# Reshaping a Minibinder's Interface with a Snake DUF4939 Protein

The target is a DUF4939 domain-containing protein from Pseudonaja textilis, and the sequence may represent just one of its domains.

Target: MDLNQLQRLVEQQQQQINQLLQSNVTLQNQVTQLLNYVSSLPSLAAVPPAPPVRKSPVSMPEKFSGQTDMFPEFLGQCQLFMSLRPENFPNDRAKTGFILSLLSGQAANWATPLLVQDSPLLNDFQGFLQQMRTKDYGPAMLCILVLSEEIILLGWG

Starting 80-residue minibinder: SLFDMLIQIMENALRMMQIPLDMDNALFDDKIERLIRIIERALALAEAFMPPAQRRAYERMARRYRRYERRFYRQRRRRQ

Here is the predicted structure of the unmutated complex.
């Protein structure tokens, strides 16, 4: 192998490394887009239908035991109930307290340490929902989180 | 859609496998194995959320992936 052949090989390998670095950046951006998309939807199965026509008196939402496929319906019922009674939900703590009162089973077990420790999360309704969504792992959500972690740990670059 | 996002993730991951496979260098084996895990997880999710009209797109991706996977393990065996 002469010097010109070695120089061309080094240049080819550097171009290939640059392509890998660009692809890694793209993959990291795709993870961010995936996580944002999942966080913005109440369900992994489908986009919710258009909001229902204004209903007669809304009944109390049913209790949530932690079944992942029921979380979007539970959350929608809670949000509808609260939207019709805004004077009863003047702040984030009132909203989180309402949802906590409706938890049972595994969901209640998840929530108990937050109550015992008076977690700051109780005053941050959007953060509370995000934590609750993460803790109610269905098989699909767990797979998405594991996929996201694998991509983040790939670390090419 | 979630399916489209998963397909795009797998396409990029396969592209990232191509260069290390062409180099055939054991230094990349751990990274290739992580890419394999990424694609396997994305395939399982894509199958679960596959719209009926996109079965062909899923099957094409699965076939491409299996070719890359077989190539990797064939190369690794040869080096050992």
């Amino acid at each position: 192998m002469d010097l010109n052949q070695l120089q061309r090989l080094v240049e080819q390998q550097q171009q290939q490394i640059n392509q890998l670095l660009q692809s890694n950046v793209t993959l990291q951006n795709q993870v961010t887009q995936l996580l944002n998309y999942v966080s913005s939807l109440p369900s992994l199965a489908a986009v919710p239908p258009a909001p229902p026509v204004r209903k007669s008196p809304v009944s109390m939402p049913e209790k949530f035991s932690g079944q992942t496929d029921m979380f979007p319906e539970f959350l929608g019922q809670c949000q509808l109930f609260m939207s019709l009674r805004p004077e009863n939900f003047p702040n984030d703590r009132a909203k989180t307290g309402f949802i906590l009162s409706l938890l049972s089973g595994q969901a209640a077990n998840w929530a108990t340490p937050l109550l015992v420790q008076d977690s700051p999360l109780l005053n941050d309704f959007q953060g509370f929902l995000q934590q609750m969504r993460t803790k109610d792992y269905g098989p699909a959500m767990l797979c998405i989180l594991v996929l996201s972690e694998e991509i983040i740990l790939l670390g090419w670059g | 859609s979630l399916f489209d996002m998963l397909i795009q993730i797998m396409e990029n991951a396969l592209r990232m496998m191509q260069i290390p496979l062409d180099m055939d260098n054991a230094l990349f084996d751990d990274k290739i194995e992580r890419l394999i895990r990424i694609i396997e997880r994305a395939l399982a999710l894509a199958e679960a959320f596959m719209p009926p009209a996109q079965r062909r797109a899923y099957e094409r991706m699965a076939r491409r992936y299996r070719r890359y996977e077989r190539r990797f393990y064939r190369q690794r065996r040869r080096r050992q």

The site has two parts. A helical stretch from target Q13 to V38 mixes leucines with polar side chains and mainly faces binder helix 1. A largely hydrophobic stretch around target A140 to W156, interrupted by the acidic target E150, mainly faces binder helix 2.

All structures and binding outcomes here are computed, not measured. Each design is built on, and compared with, the best so far, called the reference. Residues belong to the binder unless identified as the target's.

## 1. M5->Y/I9->S

Should M5->Y/I9->S be adopted, the target is expected to be held more weakly. In helix 1, M5 lies against target L34 and Y37, and I9 against target Q30. The variant cannot be placed reliably, so its contacts are unknown. Either a rigid ring replacing flexible methionine or the smaller, polar serine could spoil the packing.

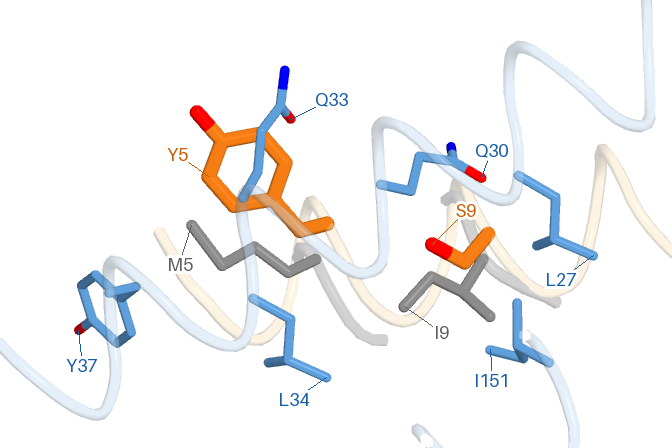
M5->Y/I9->S overlaid on the reference pose, with old side chains gray, new ones orange, and target Q30, L34 and Y37 blue. The close-ups each come from a single predicted structure, whose polar contacts are dashed; the discussion ignores those that don't recur across predictions.

## 2. M16->W/I19->V

The predicted outcome of M16->W/I19->V for target engagement is a loss. Further along helix 1, M16 sits where the two target stretches meet, among target S23, N24, L27, L154 and W156, while I19 touches target Q16 and L20. No dependable pose emerges. Tryptophan may crowd the junction, or valine may fall short of its partners.

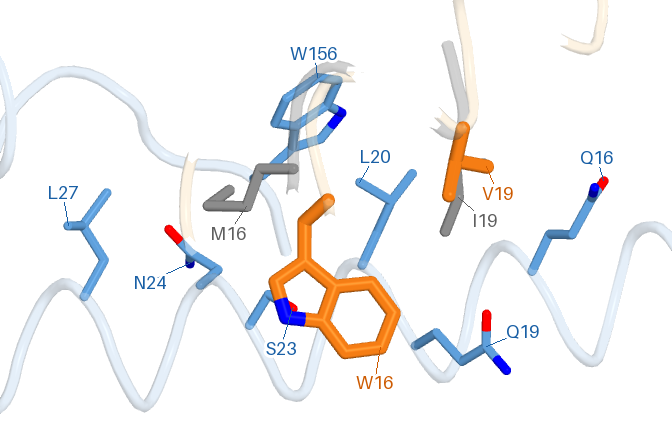
M16->W/I19->V overlaid on the reference pose near target L20, S23 and W156.

## 3. S1->L/R34->P

After S1->L/R34->P, the binder is predicted to bind more loosely. The terminal S1 only grazes target Y37, whereas R34 forms a salt bridge with target E150 and rests on target L153 and L154. The new arrangement is uncertain, but proline removes that charge and may distort helix 2.

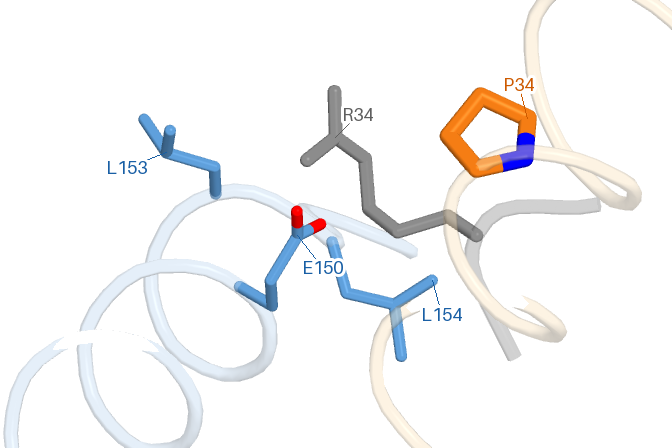
R34->P overlaid on the reference pose beside target E150, L153 and L154.

## 4. F49->Y

Modelling F49->Y against the target places it below the reference. F49, in helix 2, contacts target A140. Tyrosine adds only a hydroxyl, which may be costly to bury there, although no trustworthy pose supports this explanation.

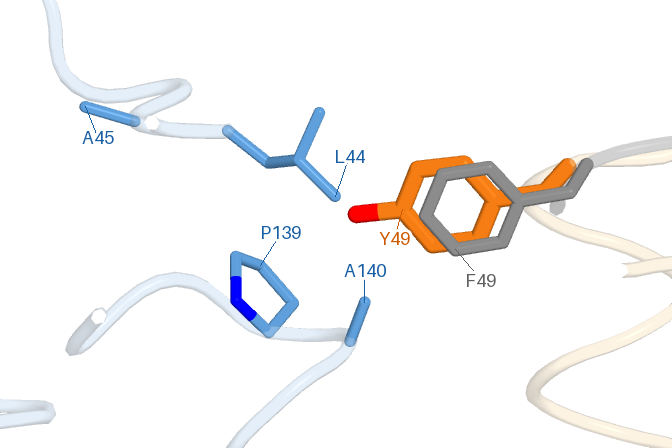
F49->Y beside target L44, A45, P139 and A140.

## 5. L45->M

Assessed with L45->M, the binder is predicted to underperform the reference. L45 of helix 2 nestles against target A140, C143 and I144. Methionine's placement is unresolved. Since both residues are hydrophobic, the loss suggests that leucine's branched shape matters.

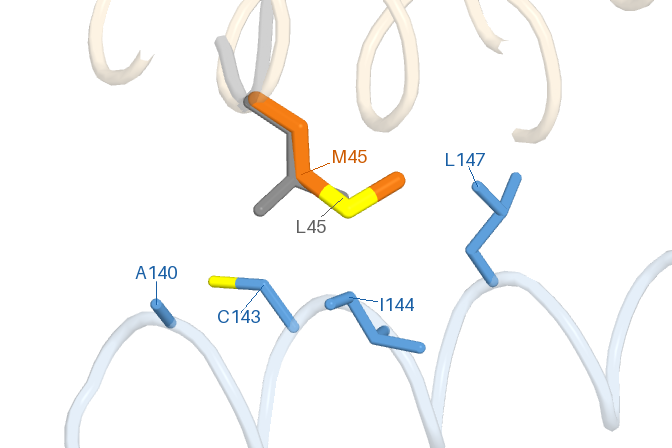
L45->M overlaid on the reference pose near target A140, C143 and I144.

## 6. N12->S/M16->K

Should N12->S/M16->K be adopted, a weaker hold on the target is expected. N12, in helix 1, hydrogen-bonds to the backbone of target S23 and touches target T26. The variant has no reliable pose. Serine may be too short for that bond, and lysine brings a charge to the partly hydrophobic junction.

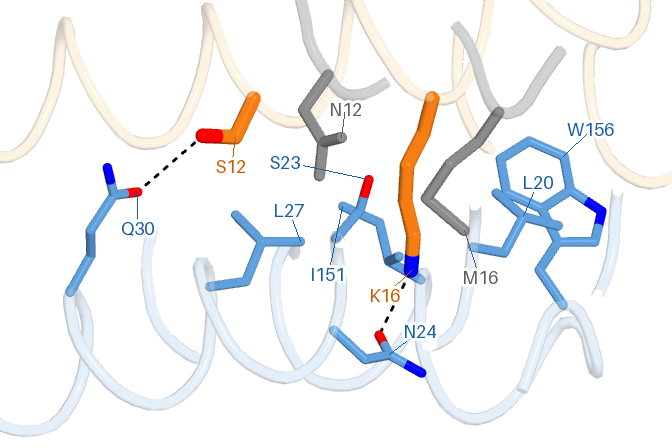
N12->S/M16->K among target S23, N24, L27 and W156.

## 7. N12->D/K31->R

The computed outcome of N12->D/K31->R is a loss of engagement. K31, in helix 2, lies on target W156 and hydrogen-bonds to the backbone of target L154. The new contacts are uncertain. Aspartate lacks asparagine's hydrogen-bond donor, and arginine's broad tip may fit less well than lysine's.

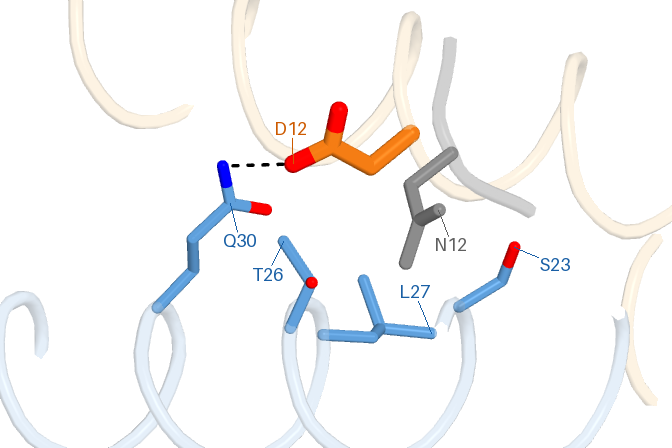
N12->D beside target S23, T26, L27 and Q30.

## 8. I19->L

After I19->L, the modelled binder likely binds more loosely. Isoleucine fits against target Q16 and L20, but leucine cannot be positioned with confidence. The two are isomers, so this spot appears sensitive to where the side chain branches. The starting design remains the reference.

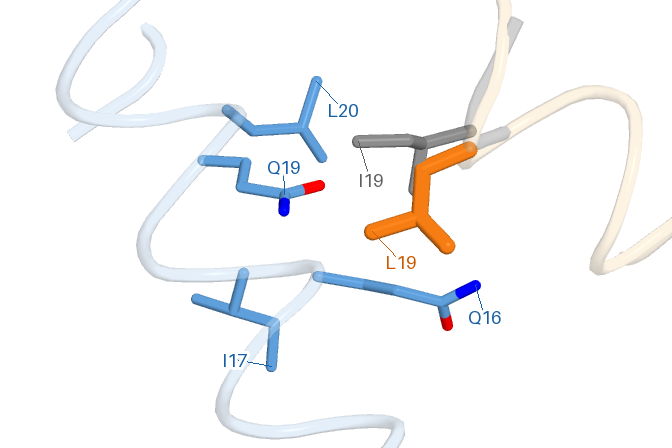
I19->L overlaid on the reference pose near target Q16 and L20.

## 9. N12->T/F28->Y

Modelling N12->T/F28->Y places it far above the reference. T12 trades the backbone bond with target S23 for a hydrogen bond to target Q30, and adds packing against target L27. Threonine's hydroxyl and methyl groups plausibly suit this mixed surface. In the loop, Y28 touches target W156 as phenylalanine does.

Elsewhere, I9 gains target L27 and I38 gains target L154, while R34 loses target L153 and L45 loses target A140. Neither substitution can be credited alone, and both enter the new reference.

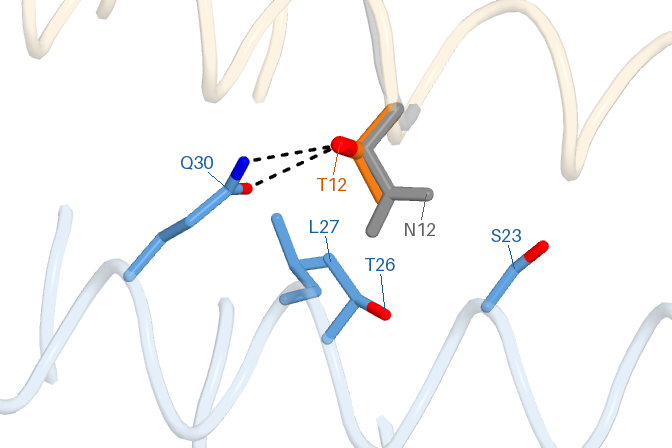
N12->T near target S23, L27 and Q30, with the old binder overlaid on the new pose.

## 10. I19->K/A44->P

Assessed with I19->K/A44->P, the binder is predicted to fall far short of the reference. I19 packs against target Q16, Q19 and L20, while A44 has no lasting target contact. No clear pose results. Lysine may disrupt the packing, and proline can bend helix 2 without touching the target.

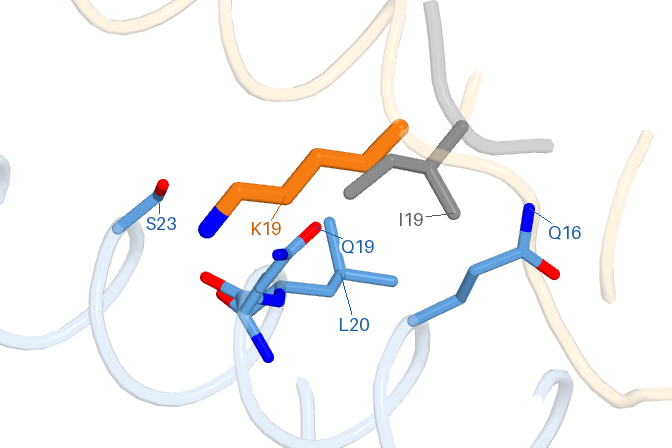
I19->K overlaid on the reference pose near target Q16, Q19 and L20.

## 11. P20->A/A48->R

Should P20->A/A48->R be adopted, the target is expected to be held more tightly. A20 keeps proline's contact with target W156 and may make helix 1 more regular. Where A48 has no steady partner, the longer R48 reaches from helix 2 to target Q106 and A140 and hydrogen-bonds to the backbone of target G138.

Packing also improves for K31, R34 and R37, although M16 loses target L27 and L35 loses target W156. Either substitution could drive the gain, and both are carried forward.

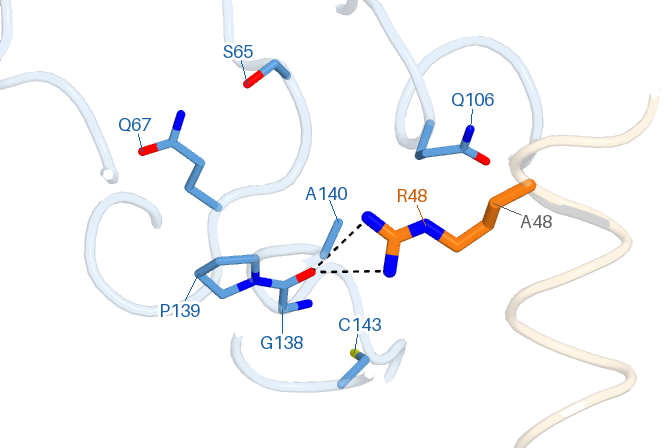
A48->R beside target Q106, G138 and A140.

## 12. T12->H/A42->W

The predicted outcome of T12->H/A42->W is a large loss. H12 bonds to the backbone of target S23 instead of to target Q30, and W42 in helix 2 meets target L147 as alanine does. The pose shifts, separating I9 from target I151 and M16 from target L154 despite new contacts near the binder's N-terminus. The added bulk may push the binder out of position.

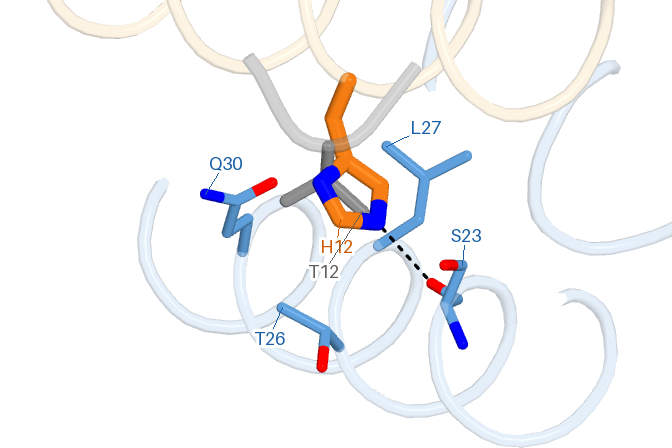
T12->H beside target S23, T26, L27 and Q30.

## 13. M16->Q

After M16->Q, the binder is predicted to bind more tightly. Methionine only packs into the junction. Glutamine still lies against target L20 and S23, but also hydrogen-bonds to target S23, N24 and W156 and to the backbone of target S23. M23 gains contact with target Q13 as well.

A neutral amide of similar length seems to satisfy the junction's polar groups without tryptophan's bulk or lysine's charge. This design becomes the reference.

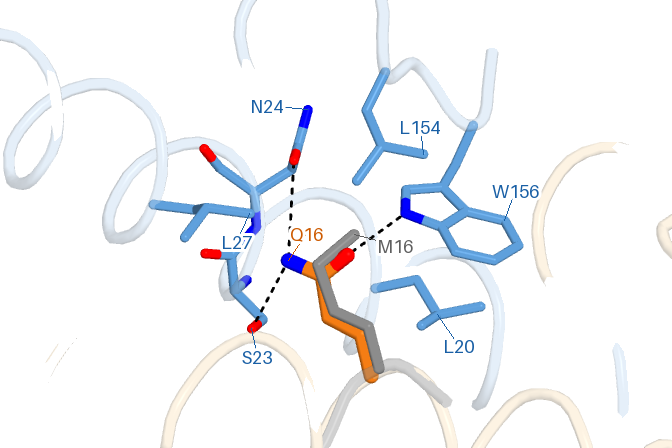
M16->Q among target L20, S23, N24 and W156.

## 14. I9->L/I19->E

Modelling I9->L/I19->E places it far below the reference. I9 now spans target L27, Q30, L34 and I151, and I19 still meets target Q16 and L20. The variant's pose is uncertain. Altered branching at position 9 or a charge beside target L20 could each be responsible.

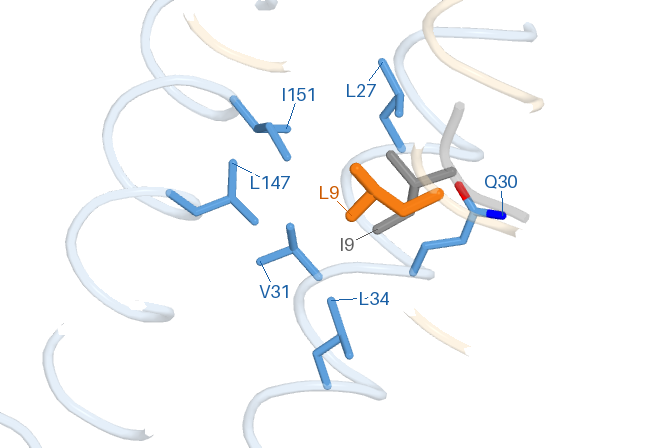
I9->L among target L27, Q30, L34 and I151.

## 15. I9->L/Q16->K

Assessed with I9->L/Q16->K, the binder is predicted to underperform the reference by a wide margin. No convincing pose is found. Lysine cannot accept hydrogen bonds as glutamine can, so it may break the network with target S23, N24 and W156. The share due to I9->L is again unknown.

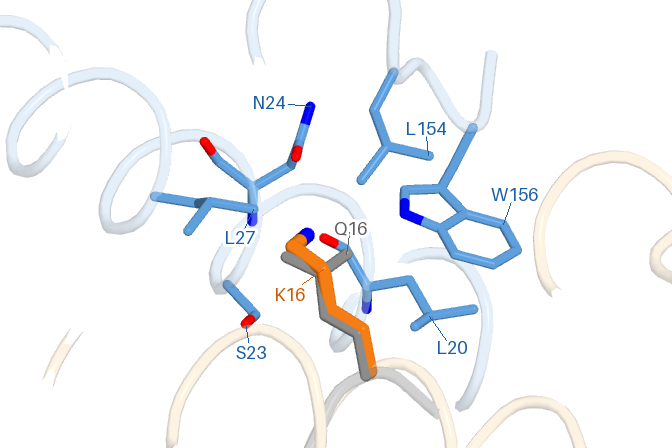
Q16->K overlaid on the reference pose near target S23, N24 and W156.

## 16. R41->Q

Should R41->Q be adopted, a much weaker hold is expected. R41, in helix 2, lies across target V146 and L147. Glutamine keeps target L147 and bonds to its backbone, but loses target V146. Meanwhile, binder Q16 loses its bonds to target W156 and the target S23 backbone. Arginine's length, and perhaps its charge near target E150, may help seat both helices.

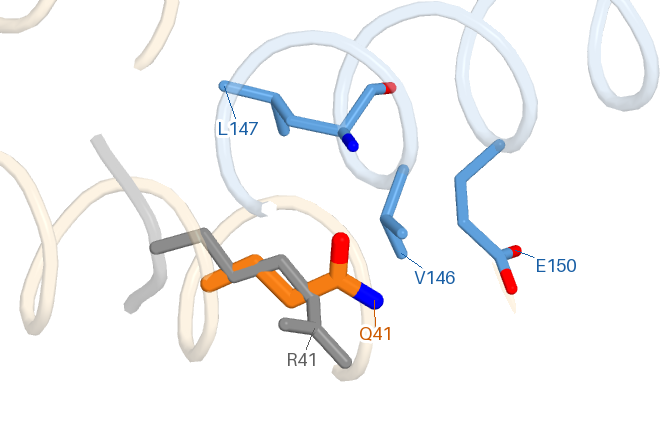
R41->Q beside target V146, L147 and E150.

## 17. Q8->N/R34->W

The computed outcome of Q8->N/R34->W is a large loss of engagement. In helix 1, Q8 only brushes target Q30, whereas N8 bonds to it through the binder backbone. W34 meets target I151 and G155, giving up target L153, L154 and the salt bridge to target E150. R41 gains a bridge to that glutamate, but binder Q16 loses its bond to target W156, and A20 its packing there. The ring may unsettle this end of the site.

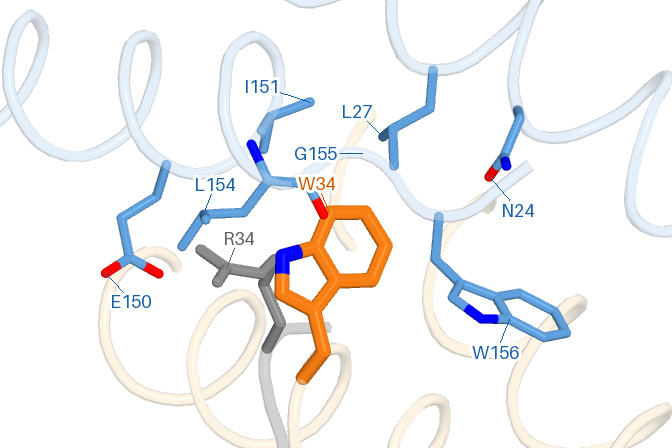
R34->W near target E150, I151, G155 and W156.

## 18. K31->S

After K31->S, the binder is predicted to bind far more loosely. K31 now runs along target L154, G155 and W156 and hydrogen-bonds to the backbone of target G155. Serine yields no reliable pose and is probably too short for either role.

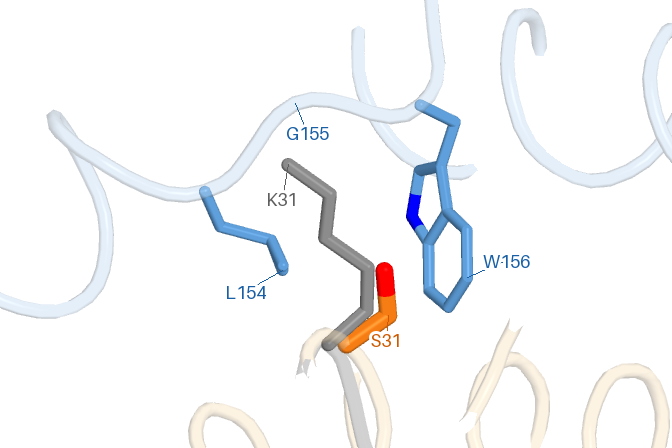
K31->S overlaid on the reference pose beside target L154, G155 and W156.

## The resulting binder

Design 13 is the best overall. It carries N12->T/M16->Q/P20->A/F28->Y/A48->R, has a confidently modelled interface, and is predicted to bind far better than the start.

Final sequence: SLFDMLIQIMETALRQMQIALDMDNALYDDKIERLIRIIERALALAERFMPPAQRRAYERMARRYRRYERRFYRQRRRRQ

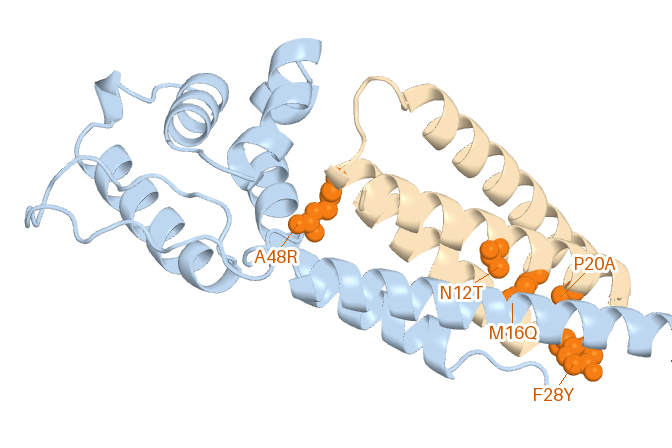
The final complex, with the target pale blue, the binder pale orange, and side chains that differ from the start as orange spheres.

## What this target wants

In helix 1, the predictions favor hydrophobic M5, I9 and I19 around neutral hydrogen-bonding residues: threonine at 12 for target Q30, and glutamine at 16 for target S23, N24 and W156. A20 and the loop's aromatic Y28 also meet target W156. Of the retained substitutions, only M16->Q shows its benefit in isolation.

In helix 2, they favor long, basic side chains: K31 along the target loop ending at W156, R34 and R37 at target E150, R41 over target V146 and L147, and R48 at the target G138 backbone. L35, I38, A42, L45 and F49 supply the hydrophobic packing.

The predictions argue against shortening K31 or R41, and against even the conservative swaps tried at I19, L45 and F49. Less directly, paired substitutions caution against charges at 12, 16 or 19, bulky rings at 12, 16, 34 or 42, and proline within helix 2.